Target (a DUF493 domain-containing protein from the Bacteroidota/Chlorobiota group): MKLKGKIKSNGIGKQAKDFNKEQVNYPITFNFKAMMDAHIDDDENKQSLAEAFNKFDIKHSYTDKKISSKGTYVSFTYKITIVSKQIMNEFYAHLKTVNGLKFAL

Starting nanobody: QVQLQESGGGLVQAGGSLKLSCTASGLTSIGYEVGWFRQIARKKREFVASIVGPFGWTNYLDSVKGRFIISRDDAKNTLYLQMNSLKPEDTAVYYCAALADLSEDFDAGNVDYWGQGTQVTVSS

Structure prediction before any mutation:
């Protein structure tokens, strides 16, 4: 159960609010996370993500991975820079076509 | 204090529709994976549908795909489940759920916050 006065949270809510604001300042650098099918080899999953980044000329740096407790999914974290709202929208729409990608943040 | 409050349950004939709502307070739902589980009599809670991230990624239990539609109204901090073509086997208590750790599977054992549940009864 939860400690008194403390709420389990992550930074995604704040990041999501920033993306939705009309006044987002581009270029924006943030921690991108992709939840990928762990059945697919890590190198293959990372290659799929790299191809997506490169398609939009997105500057990226791999930082970390984390495997889900059941081993079904693996999250890959990159520090990425997106230079415009148009690229943000097109990139995330493209991500829905990436093989093995469950979702991206 | 975090609360998830479901509404919209009830009795419906097979083939009918219901729309469930879940209003969150004490958390901003867009920052969580949020969704619905259901509990059919003495069985474990079963995943039904989820939505995650600012770009609205959804996932569904195979048996409800094409019949149920999850959605989220971020301004109202409210989650919806449109349930169409209902079958007697959809009869269950439906629970709203939220998970903060987005690196984990959206499983009942990982869920951080639960609603109190709303009964859906589908008669033949």
């Amino acid at each position: 159960m939860k400690l008194k006065g403390k709420i389990k949270s992550n930074g995604i809510g704040k990041q999501a609010k920033d993306f939705n604001k009309e006044q987002v300042n581009y270029p924006i650098t943030f921690n991108f996370k992709a939840m990928m099918d762990a059945h697919i080899d890590d190198d293959e999953n990372k290659q799929s993500l790299a191809e997506a980044f490169n398609k939009f000329d997105i500057k990226h740096s791999y930082t970390d991975k984390k495997i889900s407790s059941k081993g079904t999914y693996v999250s890959f974290t990159y520090k990425i820079t997106i230079v415009s709202k148009q690229i943000m929208n097109e990139f995330y729409a493209h991500l829905k076509t990436v093989n093995g990608l469950k979702f991206a943040l | 204090q975090v609360q998830l409050q479901e509404s919209g349950g009830g009795l419906v004939q097979a083939g009918g529709s219901l729309k469930l709502s879940c209003t969150a307070s004490g958390l901003t739902s867009i920052g969580y994976e949020v969704g619905w589980f259901r509990q059919i009599a003495r069985k474990k809670r079963e995943f039904v549908a989820s939505i995650v991230g600012p770009f609205g990624w959804t996932n569904y239990l195979d048996s409800v795909k094409g019949r149920f539609i999850i959605s989220r109204d971020d301004a109202k901090n409210t989650l919806y489940l449109q349930m169409n073509s209902l079958k007697p086997e959809d009869t269950a208590v439906y629970y709203c759920a939220a998970l903060a750790d987005l690196s984990e599977d959206f499983d009942a054992g990982n869920v951080d916050y639960w609603g109190q549940g709303t009964q859906v009864t589908v008669s033949s």

The target's site combines a largely hydrophobic patch, where a helix (Tyr92, Leu95, Lys96) meets a strand (Phe103 to Leu105), with a polar region around Lys33, Lys66 and the Ser68 to Thr72 loop. Residues are numbered sequentially along each chain, not by an antibody scheme. Every structure and binding outcome here comes from computation, not experiment. Each design mutates the baseline, the best nanobody so far, and is compared with it.

## Design 1

Q: What follows from threonine in place of Val52 (CDR2) and phenylalanine in place of Asn110 (CDR3)?

A: The pair is predicted to be very harmful. Val52 rests on the target's Phe103, while Asn110 only grazes its Ser69. The variant has no reliable pose, so the cause is unclear.

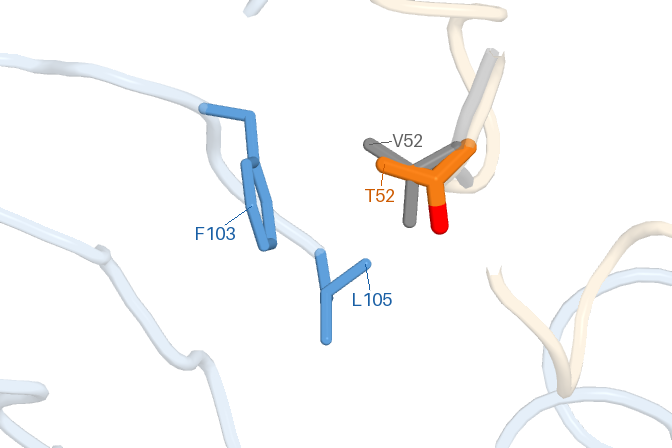
Threonine in place of Val52, overlaid on the baseline pose near the target's Phe103 and Leu105, with the old side chain gray, the new orange and target residues blue. These views use one predicted model apiece and draw its polar contacts as dashes; a bond that most other predictions lack is treated as absent in the text.

## Design 2

Q: How does the nanobody fare with phenylalanine in place of Trp57 (CDR2) and aspartate in place of Ser103 (CDR3)?

A: It is expected to be a much stronger binder and becomes the baseline. Phe57 gives up tryptophan's hydrogen bond to the target's Ala104 backbone, but keeps most of the hydrophobic patch and reaches Tyr92. Ser103 hydrogen-bonds to the target's Lys66, whereas Asp103 forms salt bridges with Lys14, Lys33 and Lys66 and a hydrogen bond to Ser75. An acid plausibly suits this lysine cluster, though the pose shifts and either mutation could be responsible.

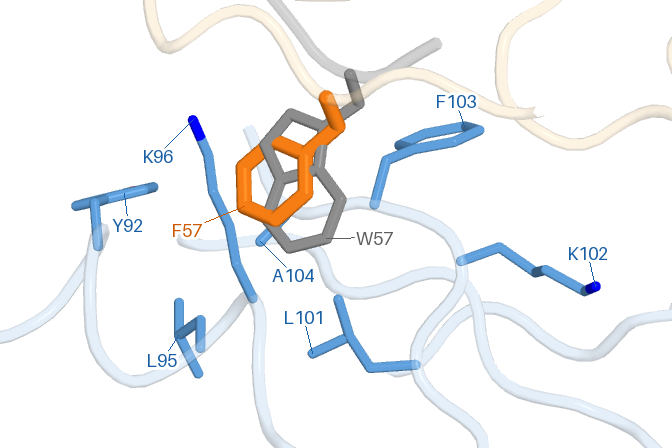
Phenylalanine in place of Trp57, among the target's Tyr92, Leu95, Lys96 and Phe103.

## Design 3

Q: What about serine in place of Phe55 and glutamine in place of Phe57, both in CDR2?

A: These are predicted to diminish binding sharply. In the baseline, Phe55 lies against the target's Phe19, Met88 and Tyr92, beside the patch under Phe57. No dependable pose emerges, probably because polar side chains cover this greasy surface poorly.

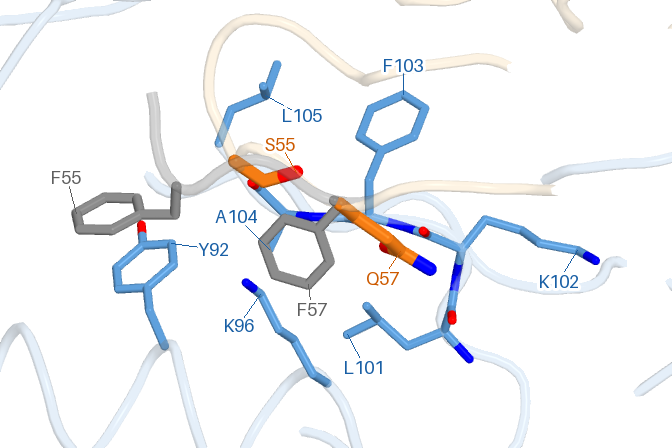
Serine and glutamine in place of Phe55 and Phe57, overlaid on the baseline pose near the target's Tyr92 and Phe103.

## Design 4

Q: What is the effect of tryptophan in place of Gly53 and leucine in place of Phe55, both in CDR2?

A: The prediction is strongly deleterious. Gly53 just brushes the target's Leu105, where tryptophan may not fit, and leucine removes a ring from Tyr92. Without a trustworthy pose, both explanations are tentative.

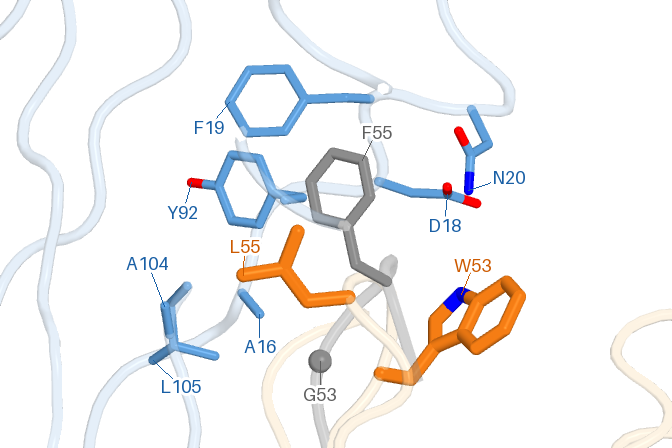
Tryptophan and leucine in place of Gly53 and Phe55, overlaid on the baseline pose near the target's Phe19, Tyr92 and Leu105.

## Design 5

Q: What happens with lysine in place of Thr28 (CDR1) and alanine in place of Gly56 (CDR2)?

A: The mutations are predicted to be helpful, and both carry forward. Position 28 has no lasting contact before or after, and position 56 still only skims the target's Lys96. The binder's Asp105 gains a hydrogen bond to the target's Thr72, but the mutated residues' contacts do not explain the improvement.

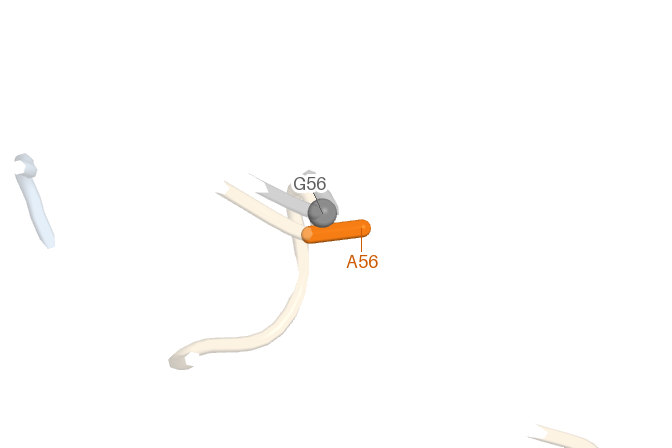
Alanine in place of Gly56, with no target residue close enough to draw.

## Design 6

Q: How do leucine in place of Phe55 (CDR2) and threonine in place of Leu102 (CDR3) perform?

A: A much weaker binder is expected. Leu102 normally sits against the target's Leu105, so hydrophobic contacts may suffer in both loops. The model cannot place this variant reliably.

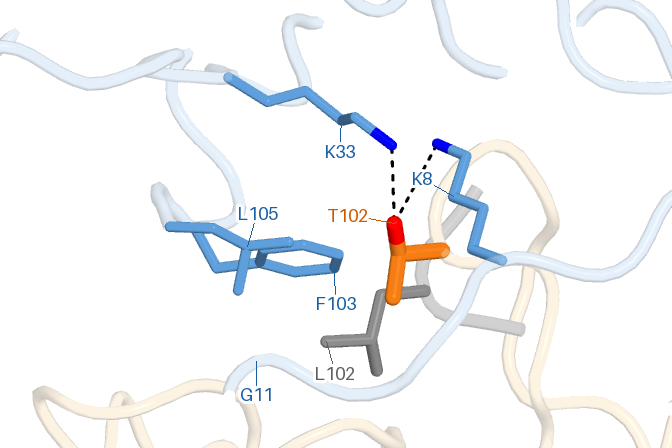
Threonine in place of Leu102, near the target's Lys33, Phe103 and Leu105.

## Design 7

Q: What comes of phenylalanine in place of Ile30 (CDR1), tyrosine in place of Phe57 (CDR2) and glutamate in place of Asp112 (CDR3)?

A: The trio is predicted to be highly deleterious. The original residues touch the target's Asp18, hydrophobic patch and Lys8, respectively. Tyrosine's hydroxyl may suit the patch badly, but with no credible pose, no single mutation can be blamed.

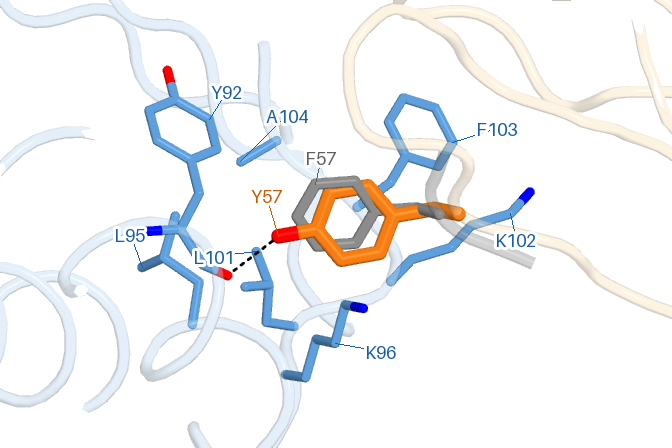
Tyrosine in place of Phe57, near the target's Tyr92, Leu95 and Phe103.

## Design 8

Q: Within CDR3, what do methionine in place of Leu102 and aspartate in place of Asn110 do?

A: They are predicted to diminish binding greatly. Met102 keeps the contact with the target's Leu105, and Asp110 adds a salt bridge to its Lys70. However, the pose shifts, and the binder's Glu33 and Asn59 both lose the target's Lys102. A new salt bridge need not bring a net gain.

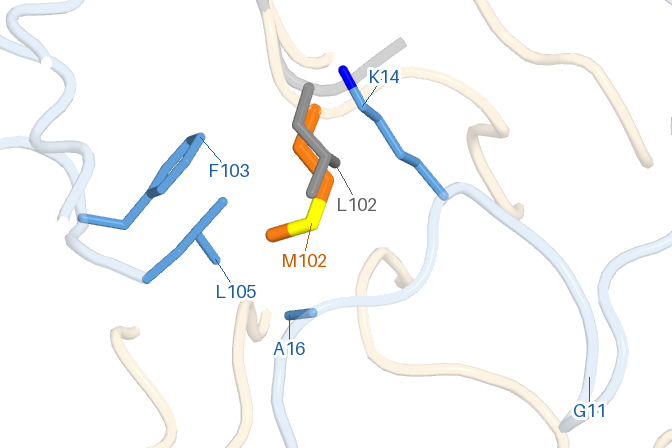
Methionine in place of Leu102, near the target's Phe103 and Leu105.

## Design 9

Q: What results from glycine in place of Phe55 (CDR2) and glutamate in place of Asp103 (CDR3)?

A: This design is expected to be a far weaker binder. Glu103 preserves the salt bridges to the target's Lys33 and Lys66. Gly55 keeps the backbone hydrogen bond to the target's Lys96 but loses all ring packing, and Phe57 also loses the target's Tyr92. Uncovering Tyr92 seems the likelier cause.

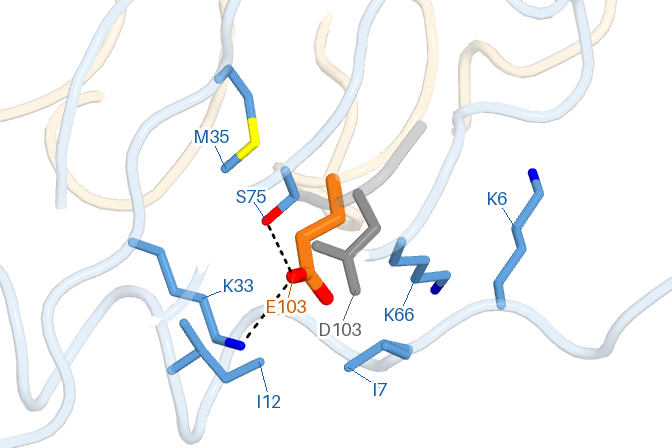
Glutamate in place of Asp103, near the target's Lys33, Lys66 and Ser75.

## Design 10

Q: How does CDR3 respond to leucine in place of Ala100 and asparagine in place of Asp105?

A: The change is predicted to be harmful. Leu100, like alanine, scarcely reaches the target's Ser9. Asn105 keeps the hydrogen bond to the target's Thr72 and touches Tyr73, but drops the bond to Ser68. Losing that bond, or the negative charge, may be the cost.

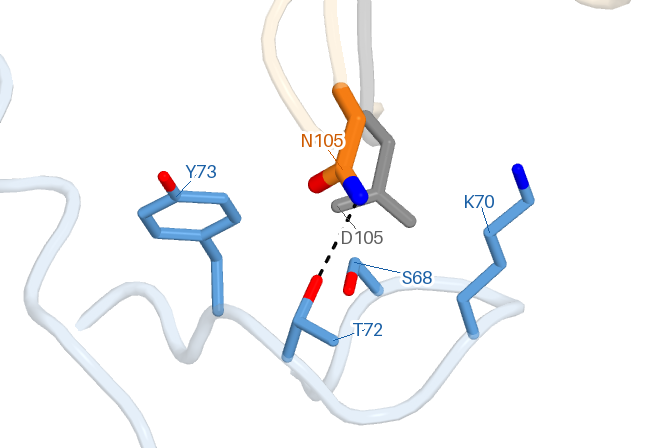
Asparagine in place of Asp105, near the target's Ser68, Thr72 and Tyr73.

## Design 11

Q: What about alanine in place of Val52 (CDR2) and threonine in place of Asp112 (CDR3)?

A: The pair is predicted to be neutral and is not kept. Ala52 still touches the target's Phe103, now joined by the binder's Glu33. Thr112 loses the salt bridge to the target's Lys8, which suggests that this bridge is dispensable.

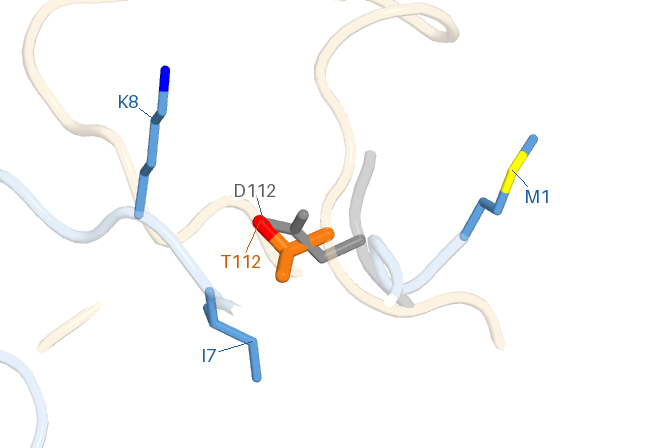
Threonine in place of Asp112, near the target's Ile7 and Lys8.

## Design 12

Q: What follows from histidine in place of Asp105 and glutamate in place of Asn110, both in CDR3?

A: Binding is predicted to diminish steeply. His105 loses the hydrogen bonds to the target's Ser68 and Thr72, while Glu110 gains one to Ser69. As in design 8, an acid at 110 accompanies a shifted pose and lost contacts with the target's Lys102, so either mutation could be at fault.

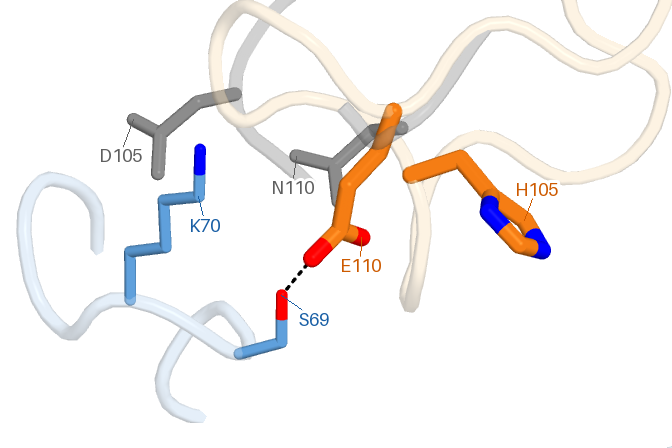
Histidine and glutamate in place of Asp105 and Asn110, with the old binder overlaid on the new pose near the target's Ser69 and Lys70.

## Design 13

Q: In CDR2, how do threonine in place of Ala56 and glycine in place of Phe57 fare?

A: They are predicted to be severely harmful. Ala56 hardly meets the target, but glycine removes the ring spanning its hydrophobic patch. That probably explains why no convincing pose is found.

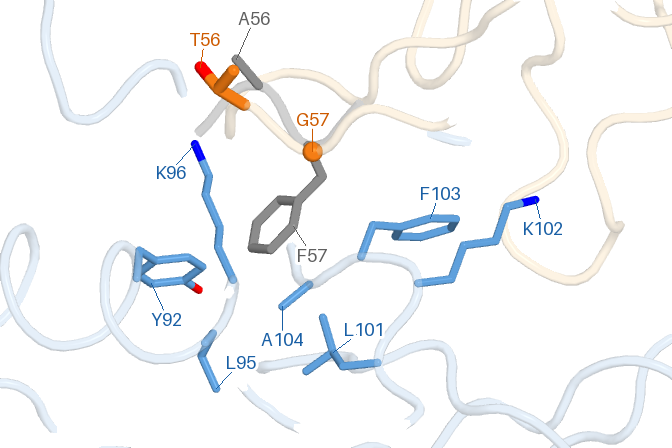
Threonine and glycine in place of Ala56 and Phe57, overlaid on the baseline pose near the target's Tyr92, Leu95 and Phe103.

## Design 14

Q: What happens with glutamate in place of Gly31 and glutamine in place of Glu33 (CDR1), plus tyrosine in place of Phe55 (CDR2)?

A: Together they are predicted to boost binding, giving a new baseline. Glu31 makes no lasting contact. Gln33 trades a salt bridge with the target's Lys102 for packing against its Phe103. Tyr55 holds on to the target's Tyr92 and Lys96 but leaves Phe19 and Met88. These exchanges do not reveal which mutation helps.

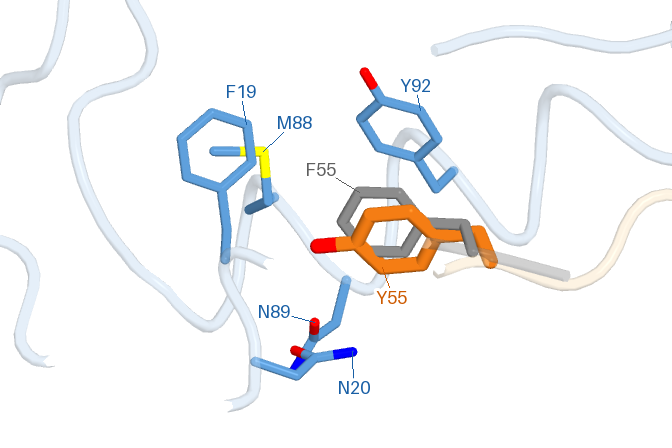
Tyrosine in place of Phe55, near the target's Phe19, Met88 and Tyr92.

## Design 15

Q: What is the effect of phenylalanine in place of Tyr32 (CDR1) and alanine in place of Gly109 (CDR3)?

A: The pair is predicted to be harmless, and the baseline stays. Neither position holds a steady contact with the target before or after, which fits the unchanged result.

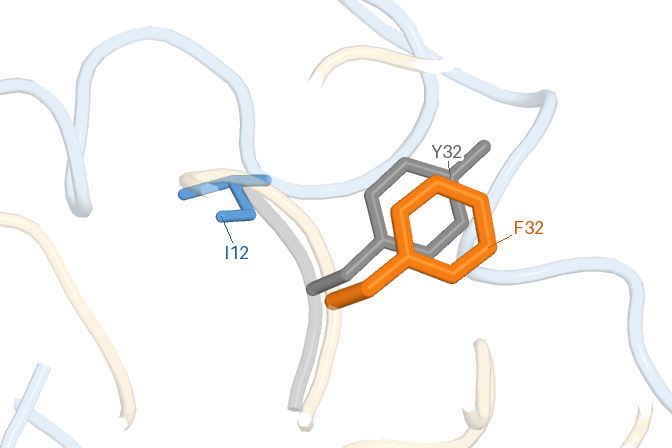
Phenylalanine in place of Tyr32, near the target's Ile12.

## Design 16

Q: What if CDR2 regains its original rings, with phenylalanine in place of Tyr55 and tryptophan in place of Phe57?

A: A much weaker binder is expected. Phe55 recovers the target's Phe19. Trp57 regains the target's Lys102 and Ala104 backbone bond but loses its Tyr92. Alongside design 2, this suggests that the smaller ring fits better at 57, although neither design isolates it.

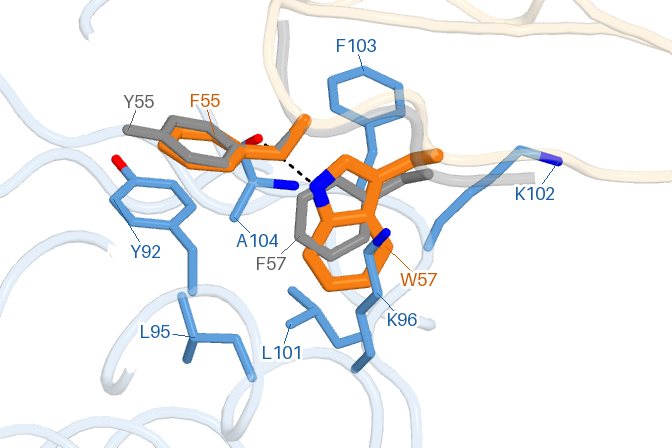
Phenylalanine and tryptophan in place of Tyr55 and Phe57, near the target's Tyr92, Lys102 and Ala104.

## Design 17

Q: How do phenylalanine in place of Tyr32 (CDR1) and proline in place of Leu102 (CDR3) perform?

A: The predicted effect is neutral, and neither carries forward. Phe32 only grazes the target's Ile12. Pro102 exchanges the target's Leu105 for its Ile12 and Lys33, and the binder's Tyr55 gains a hydrogen bond to the target's Asn89. The new contacts may offset the loss.

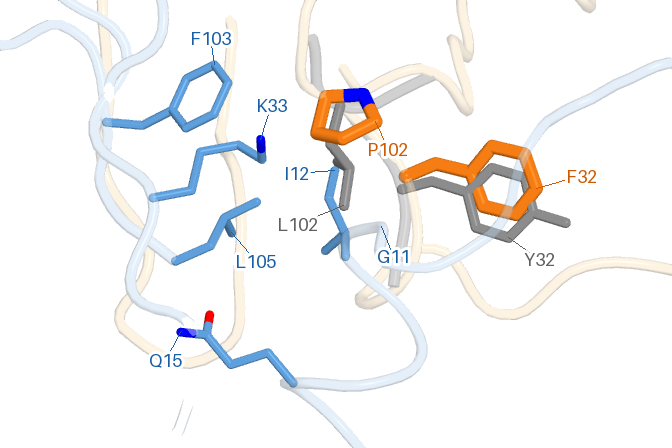
Phenylalanine and proline in place of Tyr32 and Leu102, near the target's Ile12, Lys33 and Leu105.

## Design 18

Q: What comes of serine in place of Gln33 (CDR1) and threonine in place of Val52 (CDR2)?

A: The combination is predicted to be deleterious. Both original residues lean on the target's Phe103. The short Ser33 no longer reaches it, and Thr52 stays in contact but is more polar than valine. Poorer coverage of that ring may outweigh new hydrogen bonds elsewhere.

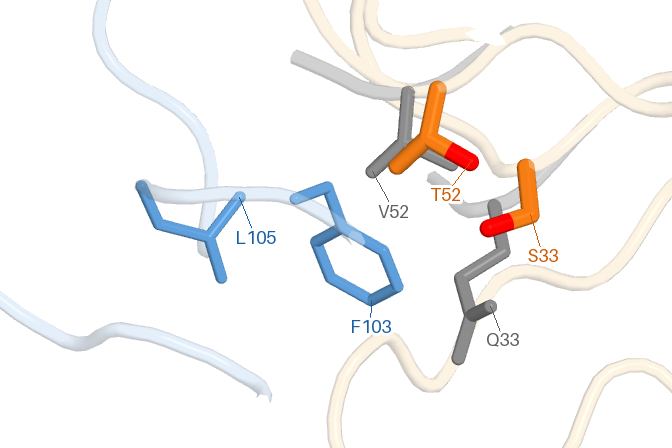
Serine and threonine in place of Gln33 and Val52, near the target's Phe103 and Leu105.

## Design 19

Q: What about valine in place of Glu31 (CDR1) and leucine in place of Glu104 (CDR3)?

A: These are predicted to be very harmful. Position 31 remains without steady contact. Leucine cannot make Glu104's hydrogen bonds to the side chain and backbone of the target's Ser69, and the neighboring Asp103 loses its salt bridge to the target's Lys66. Position 104 is therefore the likelier cause.

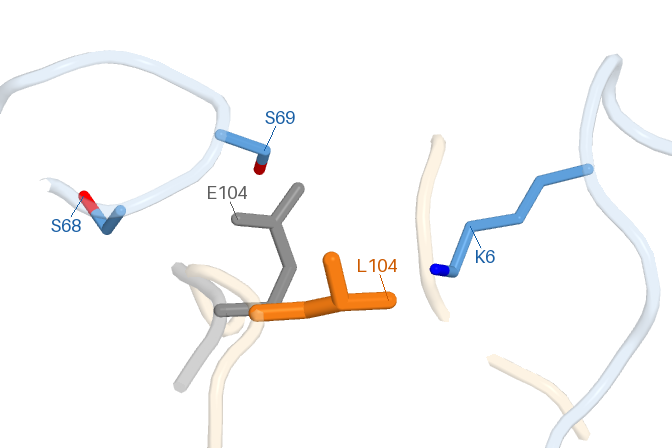
Leucine in place of Glu104, near the target's Ser68 and Ser69.

## What this target wants

Design 14 is the best overall, with a confidently modelled interface and much stronger predicted binding than the start. It carries the mutations Lys28, Glu31, Gln33, Tyr55, Ala56, Phe57 and Asp103.

Final nanobody: QVQLQESGGGLVQAGGSLKLSCTASGLKSIEYQVGWFRQIARKKREFVASIVGPYAFTNYLDSVKGRFIISRDDAKNTLYLQMNSLKPEDTAVYYCAALADLDEDFDAGNVDYWGQGTQVTVSS

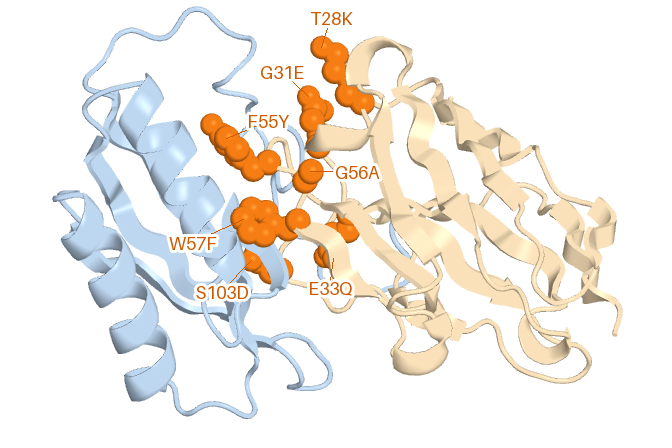
The final complex, with the target pale blue, the binder pale orange and side chains that differ from the start as orange spheres.

Since mutations always come in groups, preferences at single positions are inferences. In CDR2, the predictions favor phenylalanine at 57 across the target's hydrophobic patch and an aromatic ring at 55 against its Tyr92. They also favor covering the target's Phe103 with glutamine at 33 and a small nonpolar residue at 52.

In CDR3, they favor an acidic run: Asp103 for the target's Lys33 and Lys66, Glu104 for its Ser69, and Asp105 for its Ser68 loop. The binder's positions 32, 109 and 112 appear tolerant, and 102 accepts leucine or proline.

The predictions disfavor removing the ring at 55, replacing Phe57 even with another aromatic, placing bulk at 53, or stripping the acids from 104 and 105. Although the target is rich in lysine, they also disfavor designs with an extra acid at 110.